# Fitting a minibinder to a cytochrome c surface

How does a small helical protein cover exposed hydrophobic side chains when polar groups lie right among them? This site on a cytochrome c from Burkholderiaceae mixes leucine, methionine and proline with glutamine, asparagine, threonine and serine, across a helical surface and an adjoining loop. Burying nonpolar atoms is generally favorable, but a polar group that loses its water usually needs a new partner.

Target sequence: MNALSRLVRTLRQHGLPILLLACGAASARAQTIDNARALQNYTLNCMGCHSPTGAGVAGKIPPLRHALGYFMHLPQGREFAVRVPGASNSALDDSELAEVVNWLLISYNREELPADFRPYTAEEVARLRRPALAEVAQRRAHLVEMLHRQGITDVKPSY

Starting minibinder, 94 residues: MKVLGLKFDPENAKKDKKKLKKWIKKELKKAGLNDFTDDEIKVLVKLFYFYAKHNPKVEEFKKTFEYFNEQIKGLSPEKAEKIIEIYEKFLKQQ

The two are predicted to dock like this:
Amino acid sequence: MNALSRLVRTLRQHGLPILLLACGAASARAQTIDNARALQNYTLNCMGCHSPTGAGVAGKIPPLRHALGYFMHLPQGREFAVRVPGASNSALDDSELAEVVNWLLISYNREELPADFRPYTAEEVARLRRPALAEVAQRRAHLVEMLHRQGITDVKPSY
Amino acid sequence: MKVLGLKFDPENAKKDKKKLKKWIKKELKKAGLNDFTDDEIKVLVKLFYFYAKHNPKVEEFKKTFEYFNEQIKGLSPEKAEKIIEIYEKFLKQQ
Repeated sequence: MNALSRLVRTLRQHGLPILLLACGAASARAQTIDNARALQNYTLNCMGCHSPTGAGVAGKIPPLRHALGYFMHLPQGREFAVRVPGASNSALDDSELAEVVNWLLISYNREELPADFRPYTAEEVARLRRPALAEVAQRRAHLVEMLHRQGITDVKPSY
Repeated sequence: MKVLGLKFDPENAKKDKKKLKKWIKKELKKAGLNDFTDDEIKVLVKLFYFYAKHNPKVEEFKKTFEYFNEQIKGLSPEKAEKIIEIYEKFLKQQ
């Protein structure tokens, strides 16, 4: 057995398992929501207006809980969710914003989501996020009107 | 008499939270709770401020803090109770 044969065997033992583990670990982390990180980022960036439960403030701040998920039935709703000034102008990067919004949708809106709901990606957020919407209440009311025309009537235009 | 003098209006929100952060850090140290990161202290500031402004009931703060503790912080029940006591003290001094 020569030195080249030992070197090749050593590289194969360390290189192959390490490469496979690194690829698997990176893919698994990229595909999952870190609930603790998402909750912390919601608290730091969103809770001051939308409350700890996502219920909003009656007459002033729309709810996220049992409300935001309805908008996922519209491409315009997916855009709206990340273009509201609180999301668009937040200090969260695109990956962090995607994680928080996905967490809100899955945790607070499971029943309202379309059956074929696809979670946001950082890339989709980057495409959609800016510029921040003006006239947010008017845009929301228009989207609720569109949802009602599709037979999704449980979402209220007022809050 | 008010210890912190928080205003709870938009013009003073940044100043209020800065005062509250200093007070919370002091109370955590007194309670022997020295393992909070800066982000975790900021979460406490936001929770204290939100509930004092909008719904000052201790029970509502307690429910939210216990969820945060379960999901993020993981304090023992004994240490978690100290945070709730610090919040009660804050409310009494407002």

Every effect described here rests on how a model rates the interface of a complex it predicts, so neither structures nor outcomes are measured. Each variant is made from, and compared with, the best design so far, called the template.

## 1. Glutamate at position 46

Q: Lys46, on binder helix 2, rests against the target's Leu44 and hydrogen-bonds to its backbone. What does glutamate in place of Lys46 do?

A: Predicted binding is much stronger, and Glu46 enters the template. The hydrogen bond disappears, and the new side chain lies against target Thr43 and Leu44. Its shorter reach or opposite charge may suit this spot, though the contacts hardly explain so large a gain.

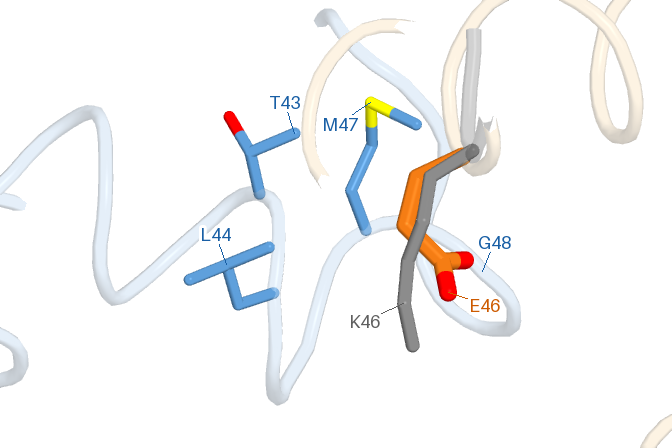
Glutamate (orange) in place of Lys46 (gray), with target Thr43, Leu44, Met47 and Gly48 in blue. Dashes in these pictures mark polar contacts in a single prediction; the discussion ignores those that don't recur across predictions.

## 2. Valine at position 50

Q: On the same helix, the binder's Phe50 covers target Met47 and the loop residues Ser51 and Pro52. How does valine in place of Phe50 fare?

A: Computed binding goes down sharply, and the binder cannot be placed reliably. Valine is probably too short to span the target's helix and loop as the ring does.

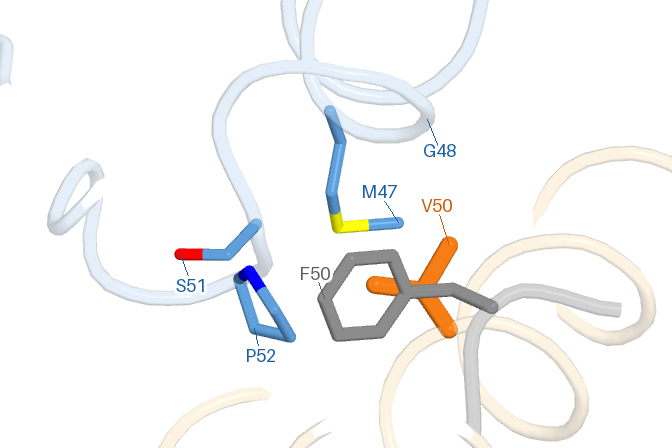
Valine in place of Phe50, near target Met47, Ser51 and Pro52.

## 3. Tryptophan at position 43

Q: Val43, on binder helix 2, nestles among target Gln40, Thr43 and Leu44. What happens with tryptophan in place of Val43?

A: Predicted binding is far weaker. No dependable complex emerges, plausibly because the bulky indole overfills a space that fits valine.

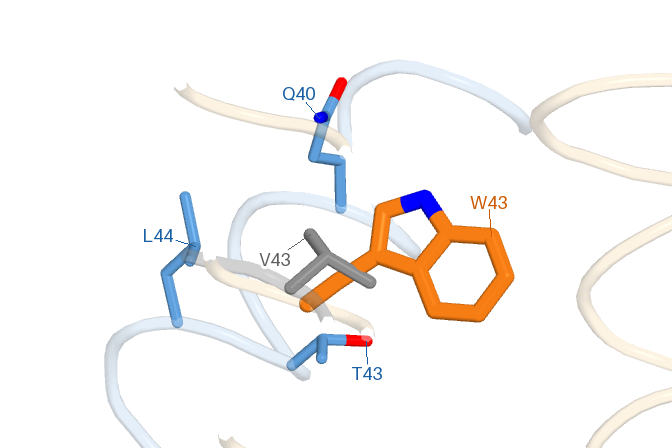
Tryptophan in place of Val43, beside target Gln40, Thr43 and Leu44.

## 4. Isoleucine at position 42

Q: The neighboring binder residue, Lys42, grazes target Leu44. What follows from isoleucine in place of Lys42?

A: Computed binding goes down steeply, leaving the binder's position uncertain. So faint a contact does not explain this; perhaps a partly exposed helical position favors a flexible, charged side chain over a branched, oily one.

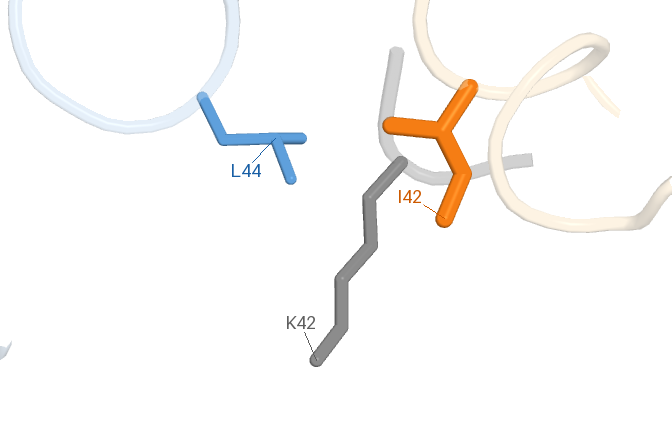
Isoleucine in place of Lys42, with target Leu44.

## 5. Leucine at position 71

Q: Gln71, on binder helix 3, leans on target Leu39. How does leucine in place of Gln71 compare?

A: Predicted binding is weaker. Leu71 meets target Trp103 instead, while the binder's Glu46, Tyr67 and Ile72 lose touch with target Leu44, Leu39 and Gln40, respectively. The new hydrophobic contact apparently fails to repay those losses.

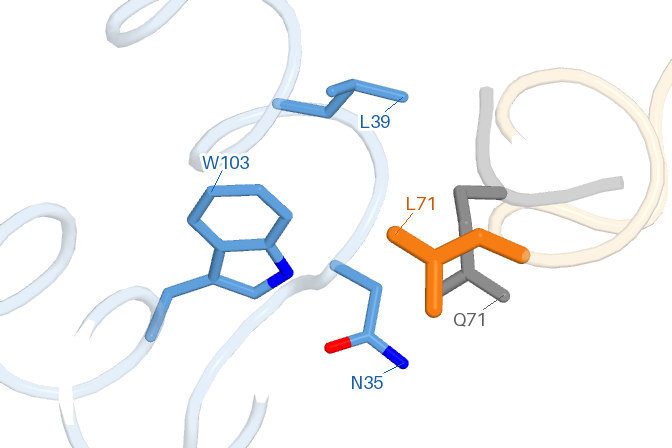
Leucine in place of Gln71, with the old binder overlaid on the new pose near target Asn35, Leu39 and Trp103.

## 6. Leucine at position 68

Q: Also on helix 3, the binder's Phe68 presses against target Leu39 and Thr43. What does leucine in place of Phe68 do?

A: It makes predicted binding much weaker, and the model settles on no convincing arrangement. Leucine is still hydrophobic, so the ring's size and flat shape probably matter.

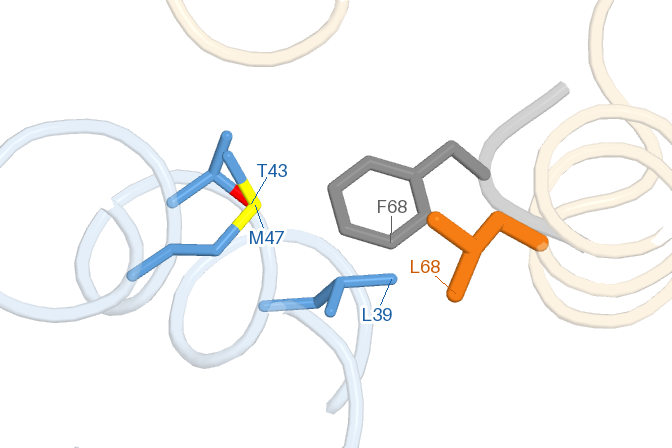
Leucine in place of Phe68, overlaid on the earlier pose beside target Leu39, Thr43 and Met47.

## 7. Aspartate at position 79

Q: Lys79, on binder helix 4, makes no lasting contact with the target. What comes of aspartate in place of Lys79?

A: Computed binding goes up, and Asp79 joins Glu46 in the template. It has no consistent target contact either, so the interface offers no explanation. An effect on overall charge or helix stability is possible.

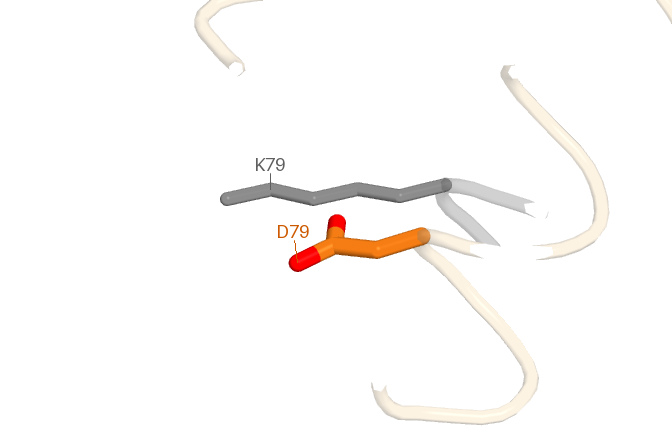
Aspartate in place of Lys79, with no target residue close enough to draw.

## 8. Lysine at position 39

Q: Asp39, on binder helix 2, brushes target Gln40 and Leu44. What is the effect of lysine in place of Asp39?

A: Predicted binding is about the same, so the template keeps Asp39. Lysine lies along target Gln40 and Leu44 and hydrogen-bonds to Asn41, but the cost of ordering its flexible chain may offset those contacts.

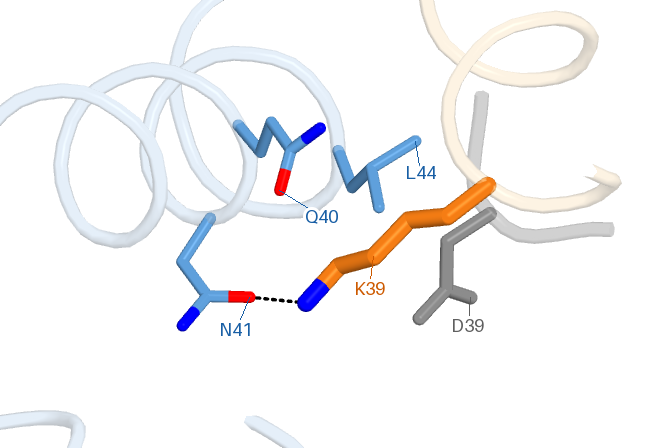
Lysine in place of Asp39, with target Gln40, Asn41 and Leu44.

## 9. Tyrosine at position 68

Q: Tyrosine in place of Phe68 adds a hydroxyl to the binder ring that touches target Leu39 and Thr43. What results?

A: Computed binding goes down. Tyr68 trades those contacts for a hydrogen bond to target Gln40, and binder Asp39 settles against target Leu44. Satisfying the hydroxyl may draw the ring away from more useful packing.

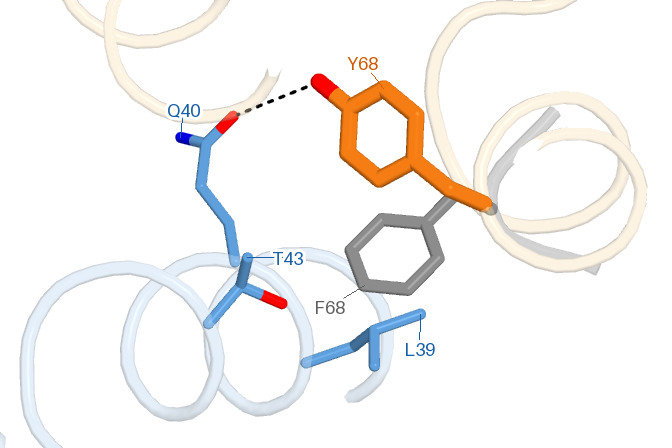
Tyrosine in place of Phe68, near target Leu39, Gln40 and Thr43.

## 10. Serine at 68 and tryptophan at 72

Q: On binder helix 3, Phe68 contacts target Leu39 and Thr43, while Ile72 contacts target Ala36, Leu39 and Gln40. What about serine in place of Phe68 together with tryptophan in place of Ile72?

A: Predicted binding is far weaker. The binder shifts, neither new residue holds on to the target, and binder Tyr67 leaves target Leu39. The cluster around Leu39 seems to come apart, though the blame cannot be assigned to either substitution alone.

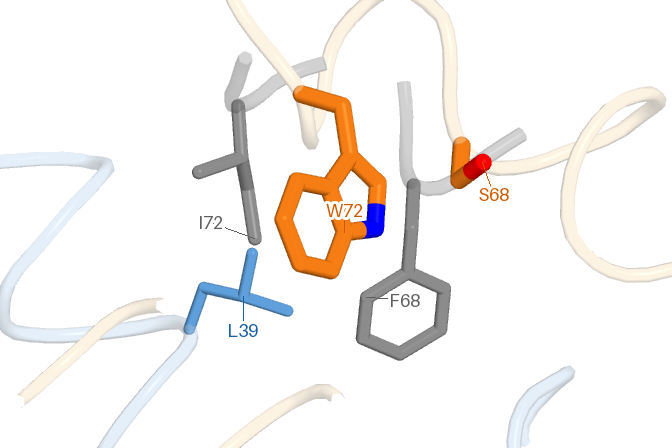
Serine in place of Phe68 and tryptophan in place of Ile72, with the old binder overlaid on the new pose near target Leu39.

## 11. Leucine at position 68, with Asp79 present

Q: The template now carries Asp79, and its Phe68 still meets target Leu39 and Thr43. How does leucine in place of Phe68 fare in this setting?

A: Once again computed binding goes down a long way, with no trustworthy placement of the binder. Asp79 evidently cannot make up for the missing ring.

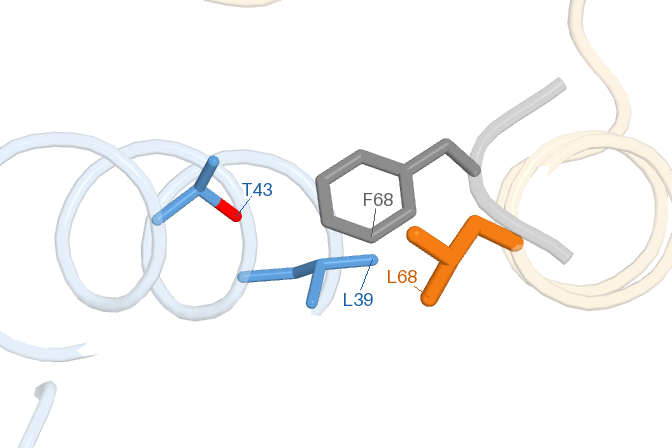
Leucine in place of Phe68, overlaid on the earlier pose beside target Leu39 and Thr43.

## 12. Methionine at position 67

Q: Tyr67, on binder helix 3, sits against target Leu39. What happens with methionine in place of Tyr67?

A: Predicted binding is weaker. Met67 still reaches Leu39, but binder Phe68 loses that same partner and binder Val43 parts from target Gln40. The rigid ring may help hold the surrounding interface in register.

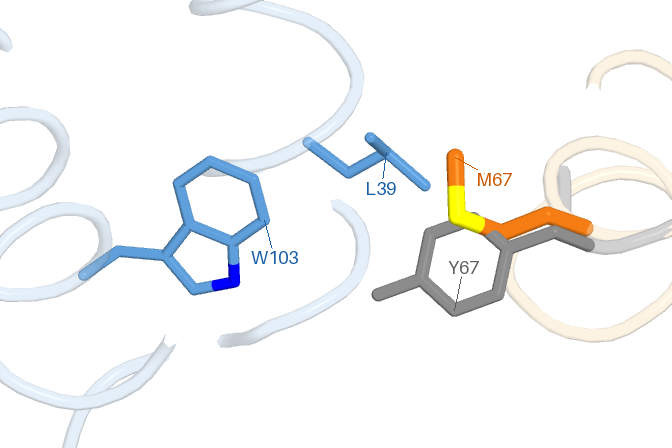
Methionine in place of Tyr67, with target Leu39 and Trp103.

## 13. Tyrosine at 50 and 68

Q: The binder's Phe50 covers target Met47, Ser51 and Pro52, and its Phe68 touches target Leu39 and Thr43. What do tyrosine in place of Phe50 and tyrosine in place of Phe68 do together?

A: With both, computed binding goes down. Tyr50 keeps the old contacts, whereas Tyr68 only skims target Leu39 and Gln40. Tyr68 is the likelier cause, since it is also unfavorable alone in variant 9.

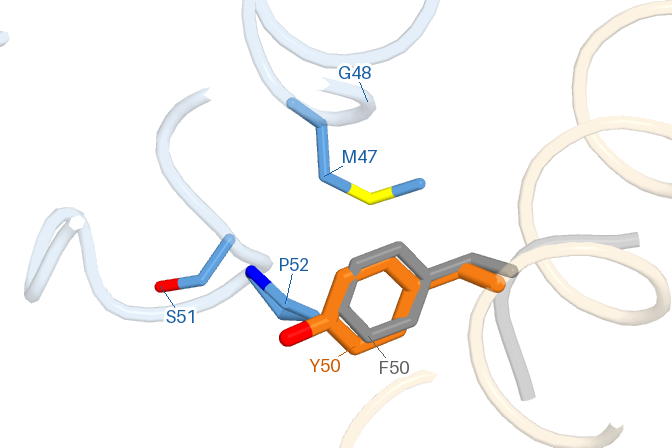
Tyrosine in place of Phe50, near target Met47, Ser51 and Pro52.

## 14. Serine at position 50

Q: Serine in place of Phe50 puts a small polar group where the binder meets target Met47, Ser51 and Pro52. How does it compare?

A: Predicted binding is much weaker. Ser50 touches Met47 and Pro52 and hydrogen-bonds to the backbone of target Gly48, as binder His54 now does too. The binder moves: its Glu46 and Leu47 gain contact with target Thr43 as Val43 loses it, and its Phe68 and Gln71 leave target Leu39. New hydrogen bonds seem a poor exchange for the ring's broad coverage.

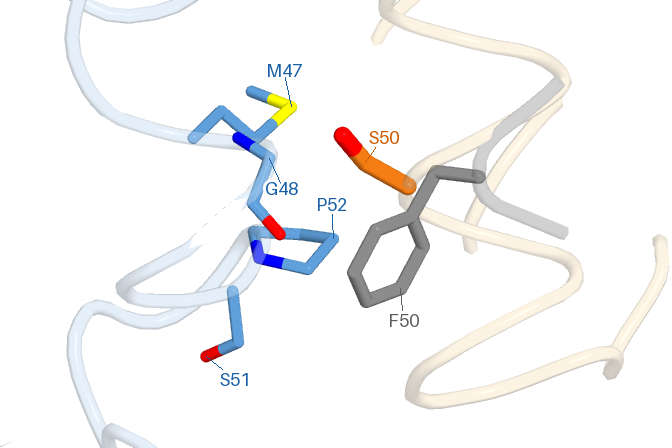
Serine in place of Phe50, with target Met47, Gly48, Ser51 and Pro52.

## 15. Leucine at position 50

Q: Leucine in place of Phe50 offers target Met47, Ser51 and Pro52 a different hydrophobic partner. What is the result?

A: Computed binding goes down greatly, and the modelled complex becomes unreliable. Taken with valine and serine, this suggests that the patch needs a broad aromatic face.

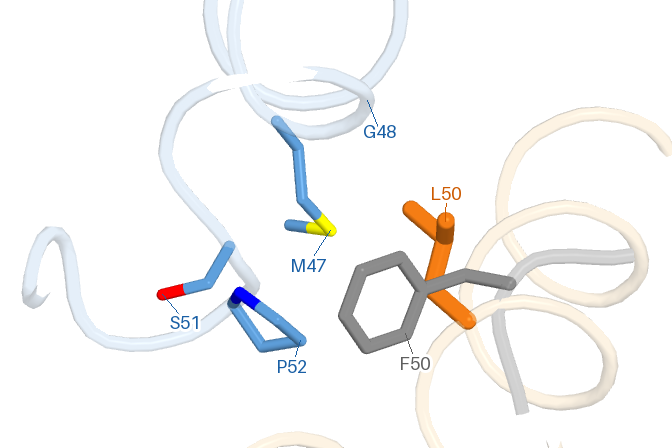
Leucine in place of Phe50, beside target Met47, Ser51 and Pro52.

## 16. Lysine at 39 and tyrosine at 50

Q: The binder's Asp39 lightly touches target Gln40 and Leu44, and its Phe50 covers target Met47, Ser51 and Pro52. What follows from lysine in place of Asp39 plus tyrosine in place of Phe50?

A: Predicted binding is stronger, and both substitutions enter the template. Lys39 lies against target Gln40 and Leu44 and hydrogen-bonds to Asn41, while Tyr50 preserves the ring's contacts. Lys39 alone changes little, so Tyr50 probably contributes, either by itself or in cooperation with the lysine.

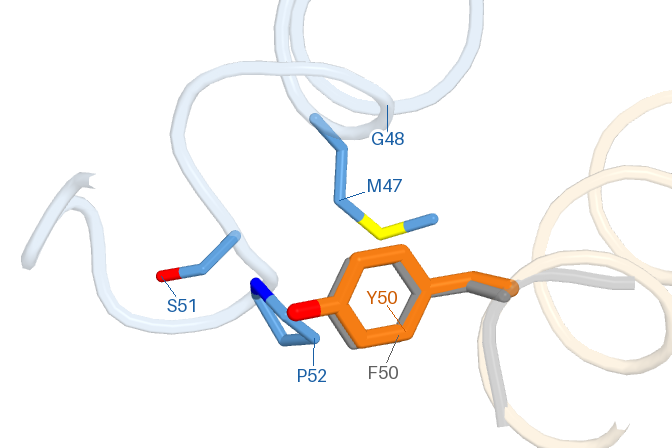
Tyrosine in place of Phe50, with target Met47, Gly48, Ser51 and Pro52.

## 17. Phenylalanine at position 43

Q: The binder's Val43 still sits among target Gln40, Thr43 and Leu44. What does phenylalanine in place of Val43 do?

A: It leaves predicted binding far weaker. Phe43 touches only target Thr43, and binder Tyr50 loses target Met47. Like tryptophan, this large ring probably props the helix away from the surface.

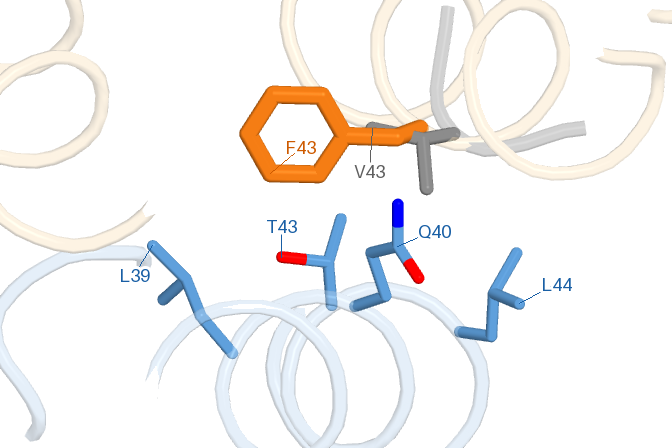
Phenylalanine in place of Val43, near target Leu39, Gln40, Thr43 and Leu44.

## 18. Isoleucine at position 58

Q: Val58, on binder helix 3, has no regular partner on the target. How does isoleucine in place of Val58 fare?

A: Computed binding is essentially unchanged, and the template keeps Val58. Ile58 also makes no lasting target contact, so its extra carbon presumably matters little.

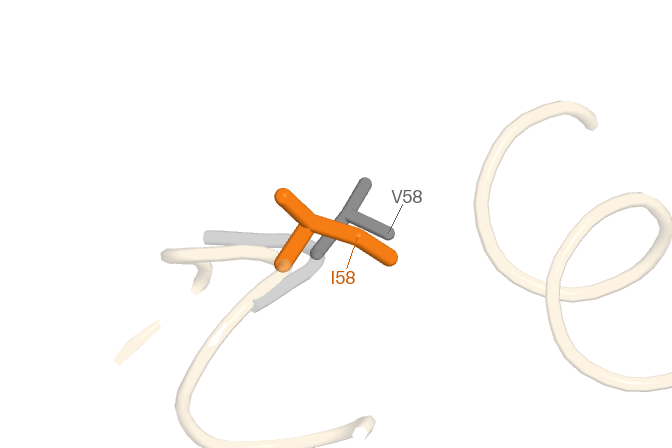
Isoleucine in place of Val58, with no target residue near enough to show.

## What this target wants from a binder

The best design overall is variant 16, which carries Lys39, Glu46, Tyr50 and Asp79. Its interface is modelled with confidence, and its predicted binding is much stronger than that of the start.

Final sequence: MKVLGLKFDPENAKKDKKKLKKWIKKELKKAGLNDFTDKEIKVLVELFYYYAKHNPKVEEFKKTFEYFNEQIKGLSPEDAEKIIEIYEKFLKQQ

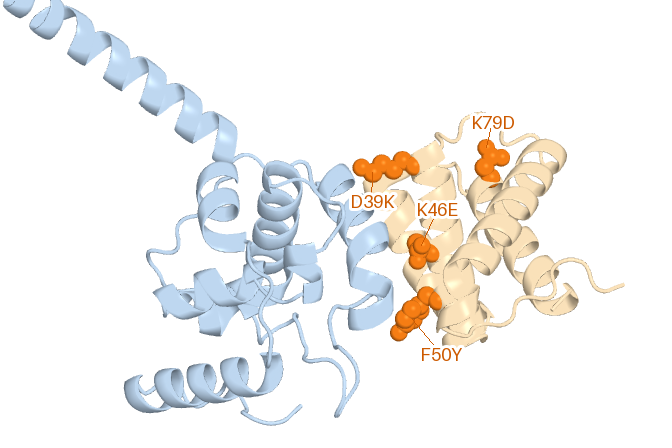
The whole final complex, with the target pale blue, the binder pale orange and the side chains that differ from the start as orange spheres.

The predictions favor an interface carried by two binder helices. On helix 2, they prefer a compact valine at 43 against target Gln40, Thr43 and Leu44, and glutamate over lysine at 46. Position 50 calls for an aromatic ring across target Met47, Ser51 and Pro52, flanked by the binder's Leu47 and Tyr51. Tyrosine there, paired with lysine at 39, fares best.

On helix 3, they favor keeping Tyr67, Gln71 and Ile72 around target Leu39, although Ile72 is never varied alone. They also favor Phe68, which touches target Leu39 and Thr43 in earlier templates, even though it is not among the final design's main contacts. Outside the main interface, the binder does better with lysine kept at 42 and aspartate at 79.

The predictions argue against large rings at binder position 43, against removing the rings at 50, 67 or 68, and against gaining a hydrogen bond or hydrophobic contact at the expense of the packing around target Leu39.